# Reshaping a nanobody against a C2 domain

The nanobody covered a stretch of β-sheet and its bordering loops on a C2 domain of human double C2-like domain-containing protein alpha. The strands offered glutamates, an asparagine and some hydrophobic side chains, while one loop presented neighboring arginines. Every structure and binding outcome described here was computed, not measured.

Target sequence: ERGRILLSLSYSSRRRGLLVGILRCAHLAAMDVNGYSDPYVKTYLRPDVDKKSKHKTCVKKKTLNPEFNEEFFYEIELSTLATKTLEVTVWDYDIGKSNDFIGGVSLGPGARGEARKHWSDCLQQPDAALERWH

Starting nanobody sequence: QVQLQESGGGLVQPGGSLRLSCAASGFPIDDYAMSWVRQAPGEGREWVSRILAATGSTYYADSVKGRFTIARDNVKNTLYLLMDSLKSDDTAVYYCARNRPTGGRSTDFDYWGQGTQVTVSS

Predicted starting complex, target first:
């Protein structure tokens, strides 16, 4: 079974920005010989014109089913957000080496399937917290 | 202008219960993830519990799971920590902290209360 990630999206009209919840992953690919990974998640909001949209979760050690339960905030007007793509990527942390890519999803106007639906639902329902697997 | 003020600490017997409160001013309590963090004498600070802004989902350190409950009251703008089945190891100063909204790690906090003492002793 393919790895999946549980994400929350909520546009806060009061704060004028997007709250992104990185809740947990399930069934991630193992990146070492013992059948484990040390996963963490990065997010970007693209185009990243100010180069300030990067967020990272902490690293969870030795798990294919990490529970992060972290929340990031992007200050952005809703109309501008509609033109952006939220890039969510999962990585395996290695001390002293480049980290390995495990998987990812992009949410935005160019997305398909559940990623597209999650994005459009978020834009149409400000202040609702919407959790979906990807 | 942002202020966090804890109350409700005290002396309690092992197995007892306490409810801590954290009155927030200067921001709506449900705009930010909020945490309880404790510090025992001579120790570093230990994260205890968190409630997320958007979902209201709650998370706990293993040491308190099943015994502590974090909650918030958006009308009173107050964060709570309900502590049951208290043990001597729970003796600490308990701080209310607001999670930093942007940039750094999710365990970064930008505002702290002054703390309230909890002492579990027979």

Residues are numbered sequentially along each chain, not by an antibody scheme. Of the binder's three recognition loops, CDR1 met target Arg14 and Arg15, CDR2 lay along the strand bearing target Asn69 and Glu71, and CDR3 reached target Glu70. Each mutant was built on and compared with the baseline, the best design up to that point.

## CDR3 beside target His55 and Phe73

The first replacement, Pro101→Phe, altered a binder residue that only grazed target Arg15 and Phe73. The complex was predicted to form about as readily as before, and the baseline stayed. Phe101 rested against target Leu19, Glu71, Phe72 and Phe73, while binder Gly104 and Ser106 gained hydrogen bonds to target His55 and Glu71, respectively. There was apparently room for a ring, though why the added contacts brought no benefit was unclear.

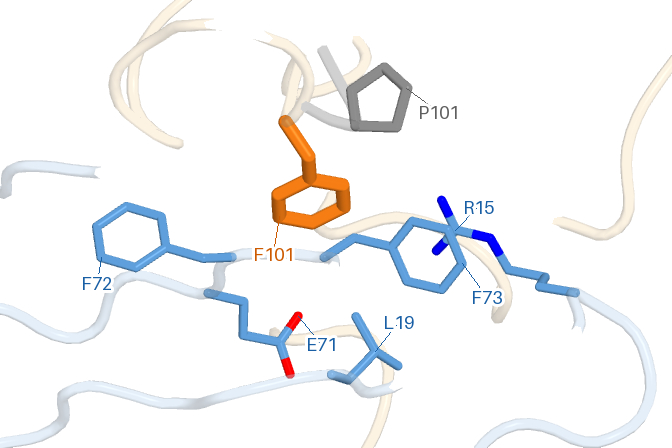
Pro101→Phe is shown with target Arg15, Leu19, Glu71, Phe72 and Phe73, the old side chain in gray, the new in orange and the target residues in blue. These views use one predicted model apiece and draw its polar contacts as dashes; the text counts only contacts that most of the models share.

Pro101→Arg came paired with Gly103→Leu, at a glycine that brushed target His55. This sequence was predicted to bind far more loosely, and no reliable bound arrangement emerged. Since phenylalanine had fitted at position 101, bulk there was an unlikely sole cause. Repulsion from target Arg15, or the loss of glycine's flexibility, may have been responsible.

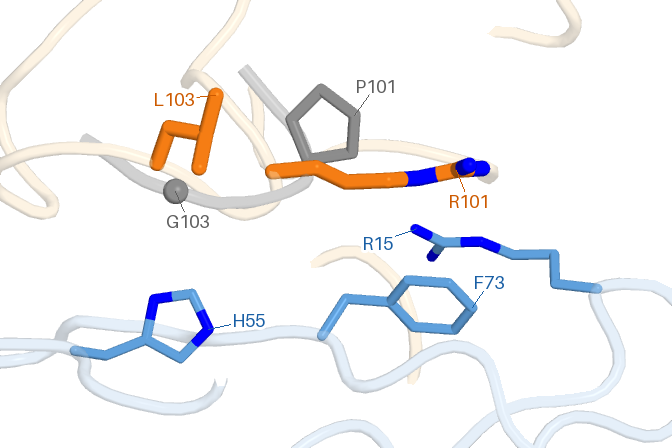
Pro101→Arg and Gly103→Leu are shown with target Arg15, His55 and Phe73.

## The arginine loop and the acidic strand

Tyr32→Trp and Leu52→Lys replaced a tyrosine lying against target Arg15 and a leucine lying against target Asn69 and Glu71. Together they hurt predicted binding badly, leaving the nanobody's placement uncertain. The larger ring or the new charge might have disturbed the packing, but their effects could not be separated.

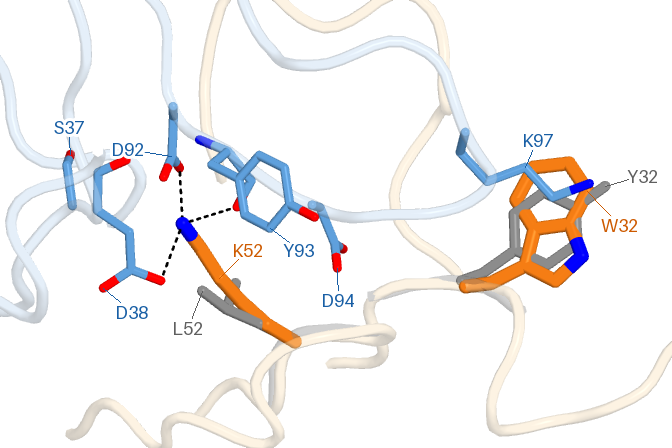
Leu52→Lys and Tyr32→Trp are shown near target Ser37, Asp38, Asp92, Tyr93, Asp94 and Lys97, with the old binder superimposed on the new pose.

Asp30→Tyr and Ser106→Arg changed an aspartate that formed a salt bridge with target Arg14 and a serine that hydrogen-bonded to target Glu70. Compared with the baseline, the pair was predicted to reduce affinity, and it gave no dependable model of the complex. Losing the charge pair was a plausible cost, and arginine may have been too long to take over serine's role.

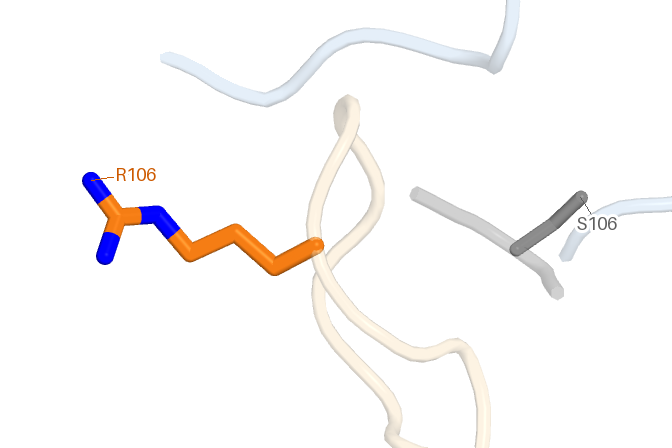
Ser106→Arg is shown with the old binder overlaid on the new pose and no target residue near enough to draw.

Ala53→His and Ala54→Trp enlarged two residues whose backbones hydrogen-bonded to target Glu71; Ala54 also touched target Leu19. The complex was expected to form far less readily, and its geometry was unresolved. Backbone bonds require a close approach, which large rings could have prevented.

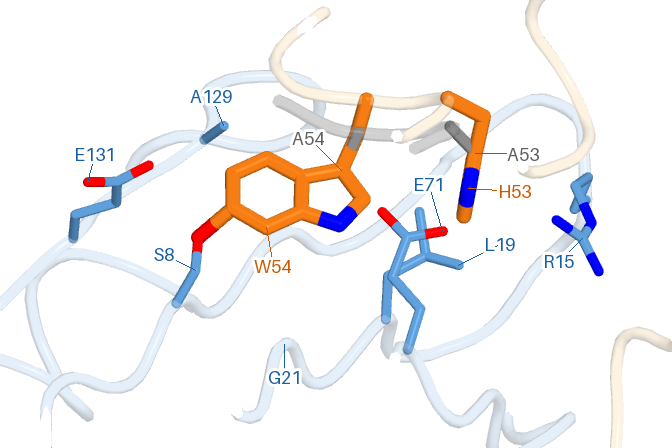
Ala53→His and Ala54→Trp are shown among target residues including Arg15, Leu19, Glu71 and Glu131.

Ala54→Ser altered the same site, accompanied by Thr102→Asn at a residue in faint contact with target His55 and Phe73. This sequence bound with roughly unchanged tightness in the prediction and was not kept. Ser54 retained alanine's contacts and added a hydrogen bond to target Glu71. Asn102 bonded to target His55 and the Phe73 backbone, and binder Gly104 made a backbone bond with target Cys58. However, binder Ser106 let go of target Glu70, perhaps cancelling those gains.

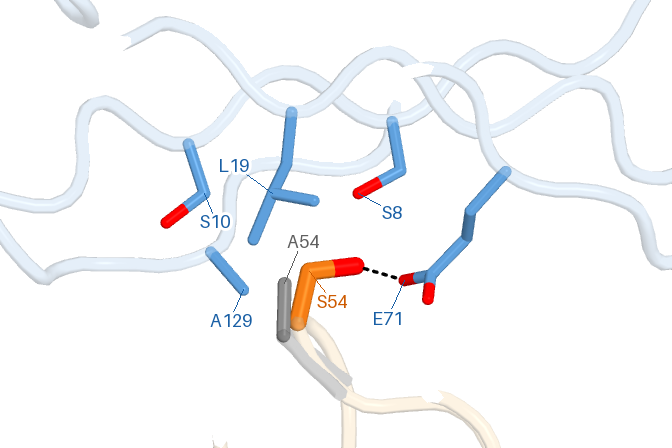
Ala54→Ser is shown with target Ser8, Ser10, Leu19, Glu71 and Ala129.

Asp31→Gln neutralized a residue that formed a salt bridge with target Arg14 and held Arg15 through packing and a backbone hydrogen bond. The change hurt modelled binding, and the nanobody could not be placed with confidence. Because this replacement came alone, it suggested that aspartate's charge, its short reach or both suited the arginine loop.

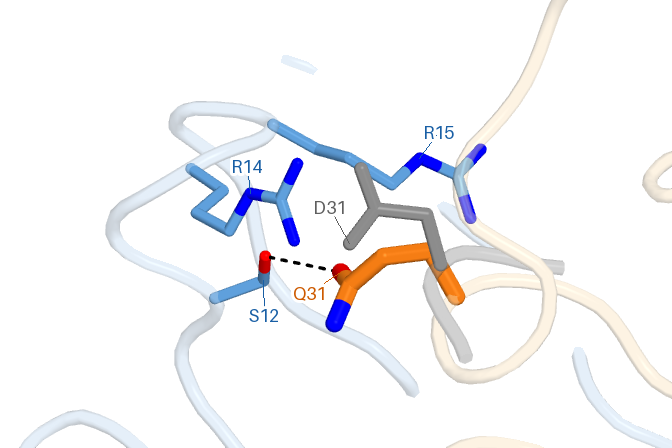
Asp31→Gln is shown with target Ser12, Arg14 and Arg15.

## CDR2 against the sheet

Leu52→Met and Ala54→Phe changed the residues resting on target Asn69 and Glu71 and on target Leu19, respectively. They were predicted to reduce affinity sharply, with no trustworthy pose. Crowding by the ring seemed possible, although this mutant alone could not assign the blame.

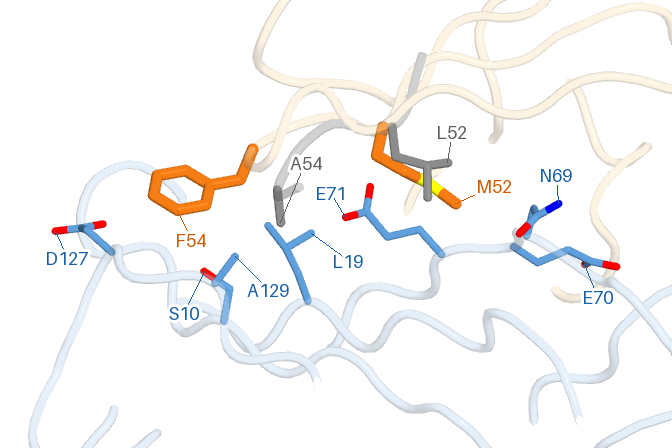
Leu52→Met and Ala54→Phe are shown among target residues including Leu19, Asn69, Glu70 and Glu71.

Ala54→Phe was then made by itself, again at the alanine beside target Leu19 and Glu71. The complex was predicted to form far less readily and had no well-defined arrangement, so the ring was enough to do the damage. With serine tolerated here and both aromatic residues faring poorly, the likeliest explanation was a lack of space.

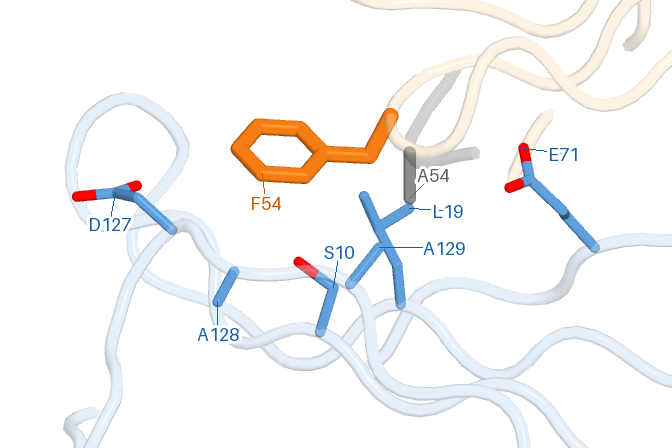
Ala54→Phe is shown among target residues including Ser10, Leu19, Glu71 and Ala129.

Leu52→Arg put a positive charge where leucine had covered target Asn69 and Glu71. The sequence was computed to bind far more loosely, without a convincing docked position. Like the earlier lysine-containing mutant, it suggested that a nearby glutamate does not guarantee a useful salt bridge. Leucine's compact packing probably mattered more.

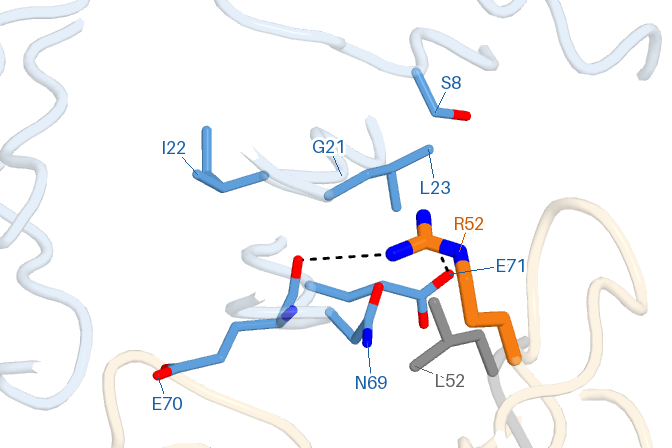
Leu52→Arg is shown among target residues including Leu23, Asn69, Glu70 and Glu71.

Thr55→Gly removed a side chain that leaned on target Glu131. The change helped predicted binding greatly, and this mutant became the baseline. Gly55 merely grazed target Ala129, so direct contacts did not explain the gain. Glycine may have relieved crowding or allowed a turn that β-branched threonine disfavored.

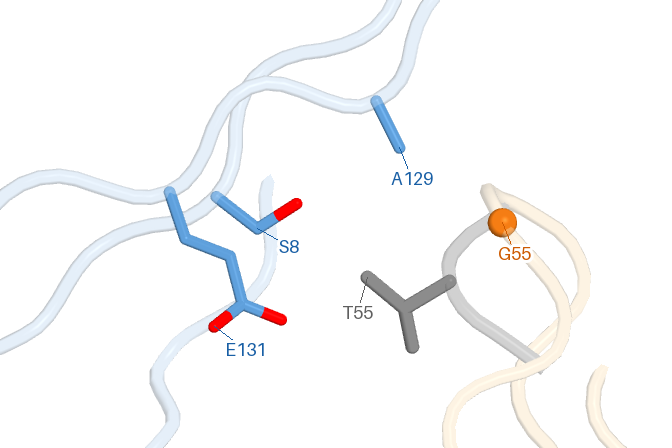
Thr55→Gly is shown with target Ser8, Ala129 and Glu131.

## Polar contacts from target Arg14 to Asn69

On the Gly55 baseline, Pro28→Gln and Pro101→Ser replaced prolines that scarcely reached the target, the former at Arg14 and the latter at Arg15 and Phe73. The pair was predicted to enhance affinity, and both were carried forward. Gln28 settled against target Arg14, while Ser101 hydrogen-bonded to target Arg15 and, backbone to backbone, to Phe73. Binder Ser106 and Thr107 gained packing with target Phe72 and Glu70, respectively. Replacing proline frees a backbone NH and loosens the chain, which may have helped, but neither replacement was tested alone.

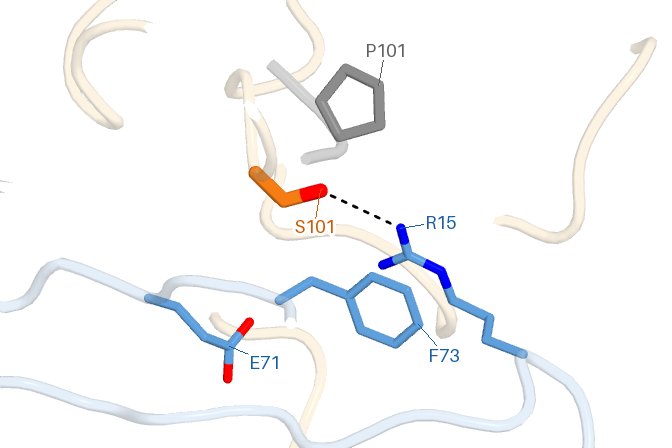
Pro101→Ser is shown with target Arg15, Glu71 and Phe73.

Asp31→Glu lengthened the acid that engaged target Arg14 and Arg15, while Ser106→Asp charged a residue touching target Glu70 and Phe72. The complex was expected to form slightly less readily, so the baseline stood. Glu31 held on to target Arg15 but lost the salt bridge, and Asp106 made no lasting contact. Binder Arg50 and Thr102 gained hydrogen bonds, whereas Gln28 lost its packing and Ser101 its bond to target Arg15. Glutamate may have been too long, and target Glu70 may have repelled Asp106.

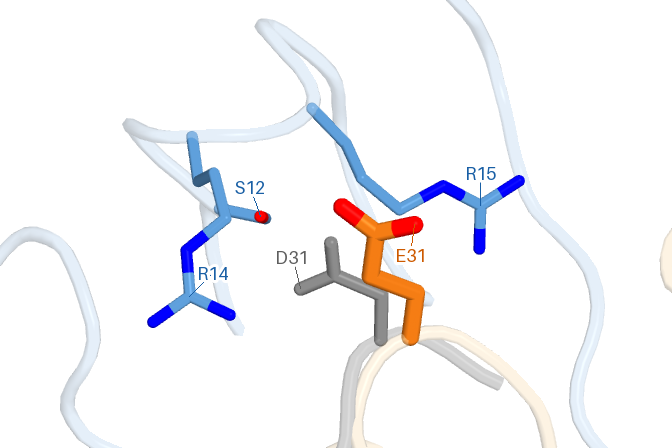
Asp31→Glu is shown with target Ser12, Arg14 and Arg15.

Asp30→Gln and Tyr32→Glu removed an acid paired with target Arg14 and placed one where tyrosine had lain against target Arg15. The sequence was predicted to bind more loosely and was set aside. Glu32 formed a salt bridge with target Arg15, but Gln30 hardly reached Arg14. CDR3 also shifted, gaining hydrogen bonds to target His55 and Lys56 while losing those to Arg15 and Glu70. The new charge pair apparently did not repay what was lost.

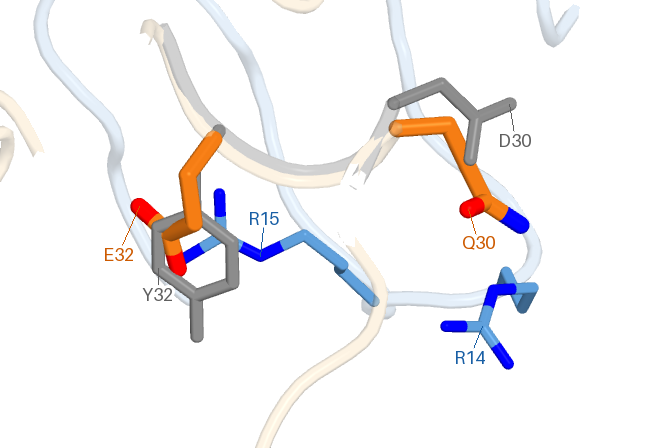
Asp30→Gln and Tyr32→Glu are shown with target Arg14 and Arg15.

Tyr59→Ser and Asp108→Ser replaced a tyrosine that by now only rested against target Asn69 and an aspartate with no persistent target contact. The changes helped predicted binding slightly, and both entered the baseline. Ser59 both touched and hydrogen-bonded to target Asn69, while Ser108 remained unengaged. Binder Asp31, Arg50 and Leu52 gained contacts with target Arg14, Phe68 and Asn69, respectively, although contacts with target Glu131 and Phe73 lapsed. The shorter side chain may have positioned its hydroxyl better, but an indirect effect of Ser108 was also possible.

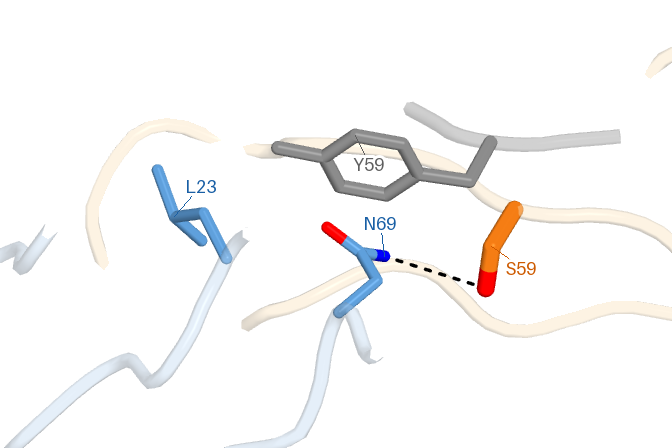
Tyr59→Ser is shown with target Leu23 and Asn69.

## The whole interface

The best design carried Pro28→Gln, Thr55→Gly, Tyr59→Ser, Pro101→Ser and Asp108→Ser. It was predicted to bind far better than the starting nanobody, with a confidently modelled interface.

Final nanobody sequence: QVQLQESGGGLVQPGGSLRLSCAASGFQIDDYAMSWVRQAPGEGREWVSRILAAGGSTSYADSVKGRFTIARDNVKNTLYLLMDSLKSDDTAVYYCARNRSTGGRSTSFDYWGQGTQVTVSS

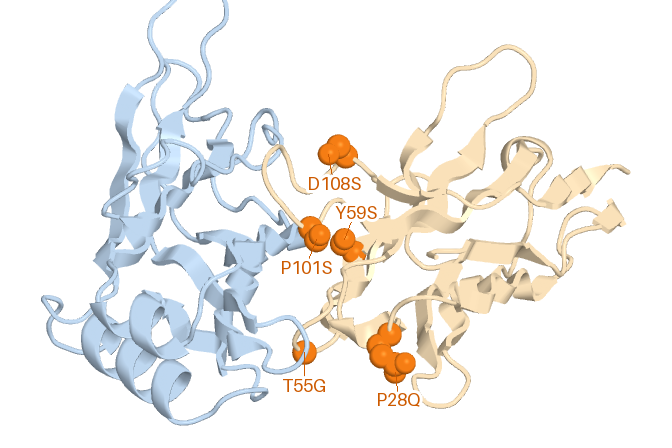
The final complex is shown with the target in pale blue, the binder in pale orange and the side chains that differ from the start as orange spheres.

At target Arg14 and Arg15, the predictions favored aspartates at binder positions 30 and 31, flanked by packing from Gln28 and Tyr32. Along the target strand from Asn69 to Glu71, they favored leucine at binder position 52, small residues at 53 and 54 making backbone bonds, and glycine at 55, the clearest single gain. Binder Arg50 and serines at 57, 59, 101 and 106 supplied the surrounding hydrogen bonds, though their individual worth was not established.

The predictions disfavored an aromatic ring at 54, a positive charge at 52 and loss of the acid at 31. Less certainly, because the replacements came in pairs, they also disfavored neutralizing 30 or charging 106. Overall, they favored short acids facing the arginines and compact side chains against the sheet, and extra contacts alone did not ensure a better design.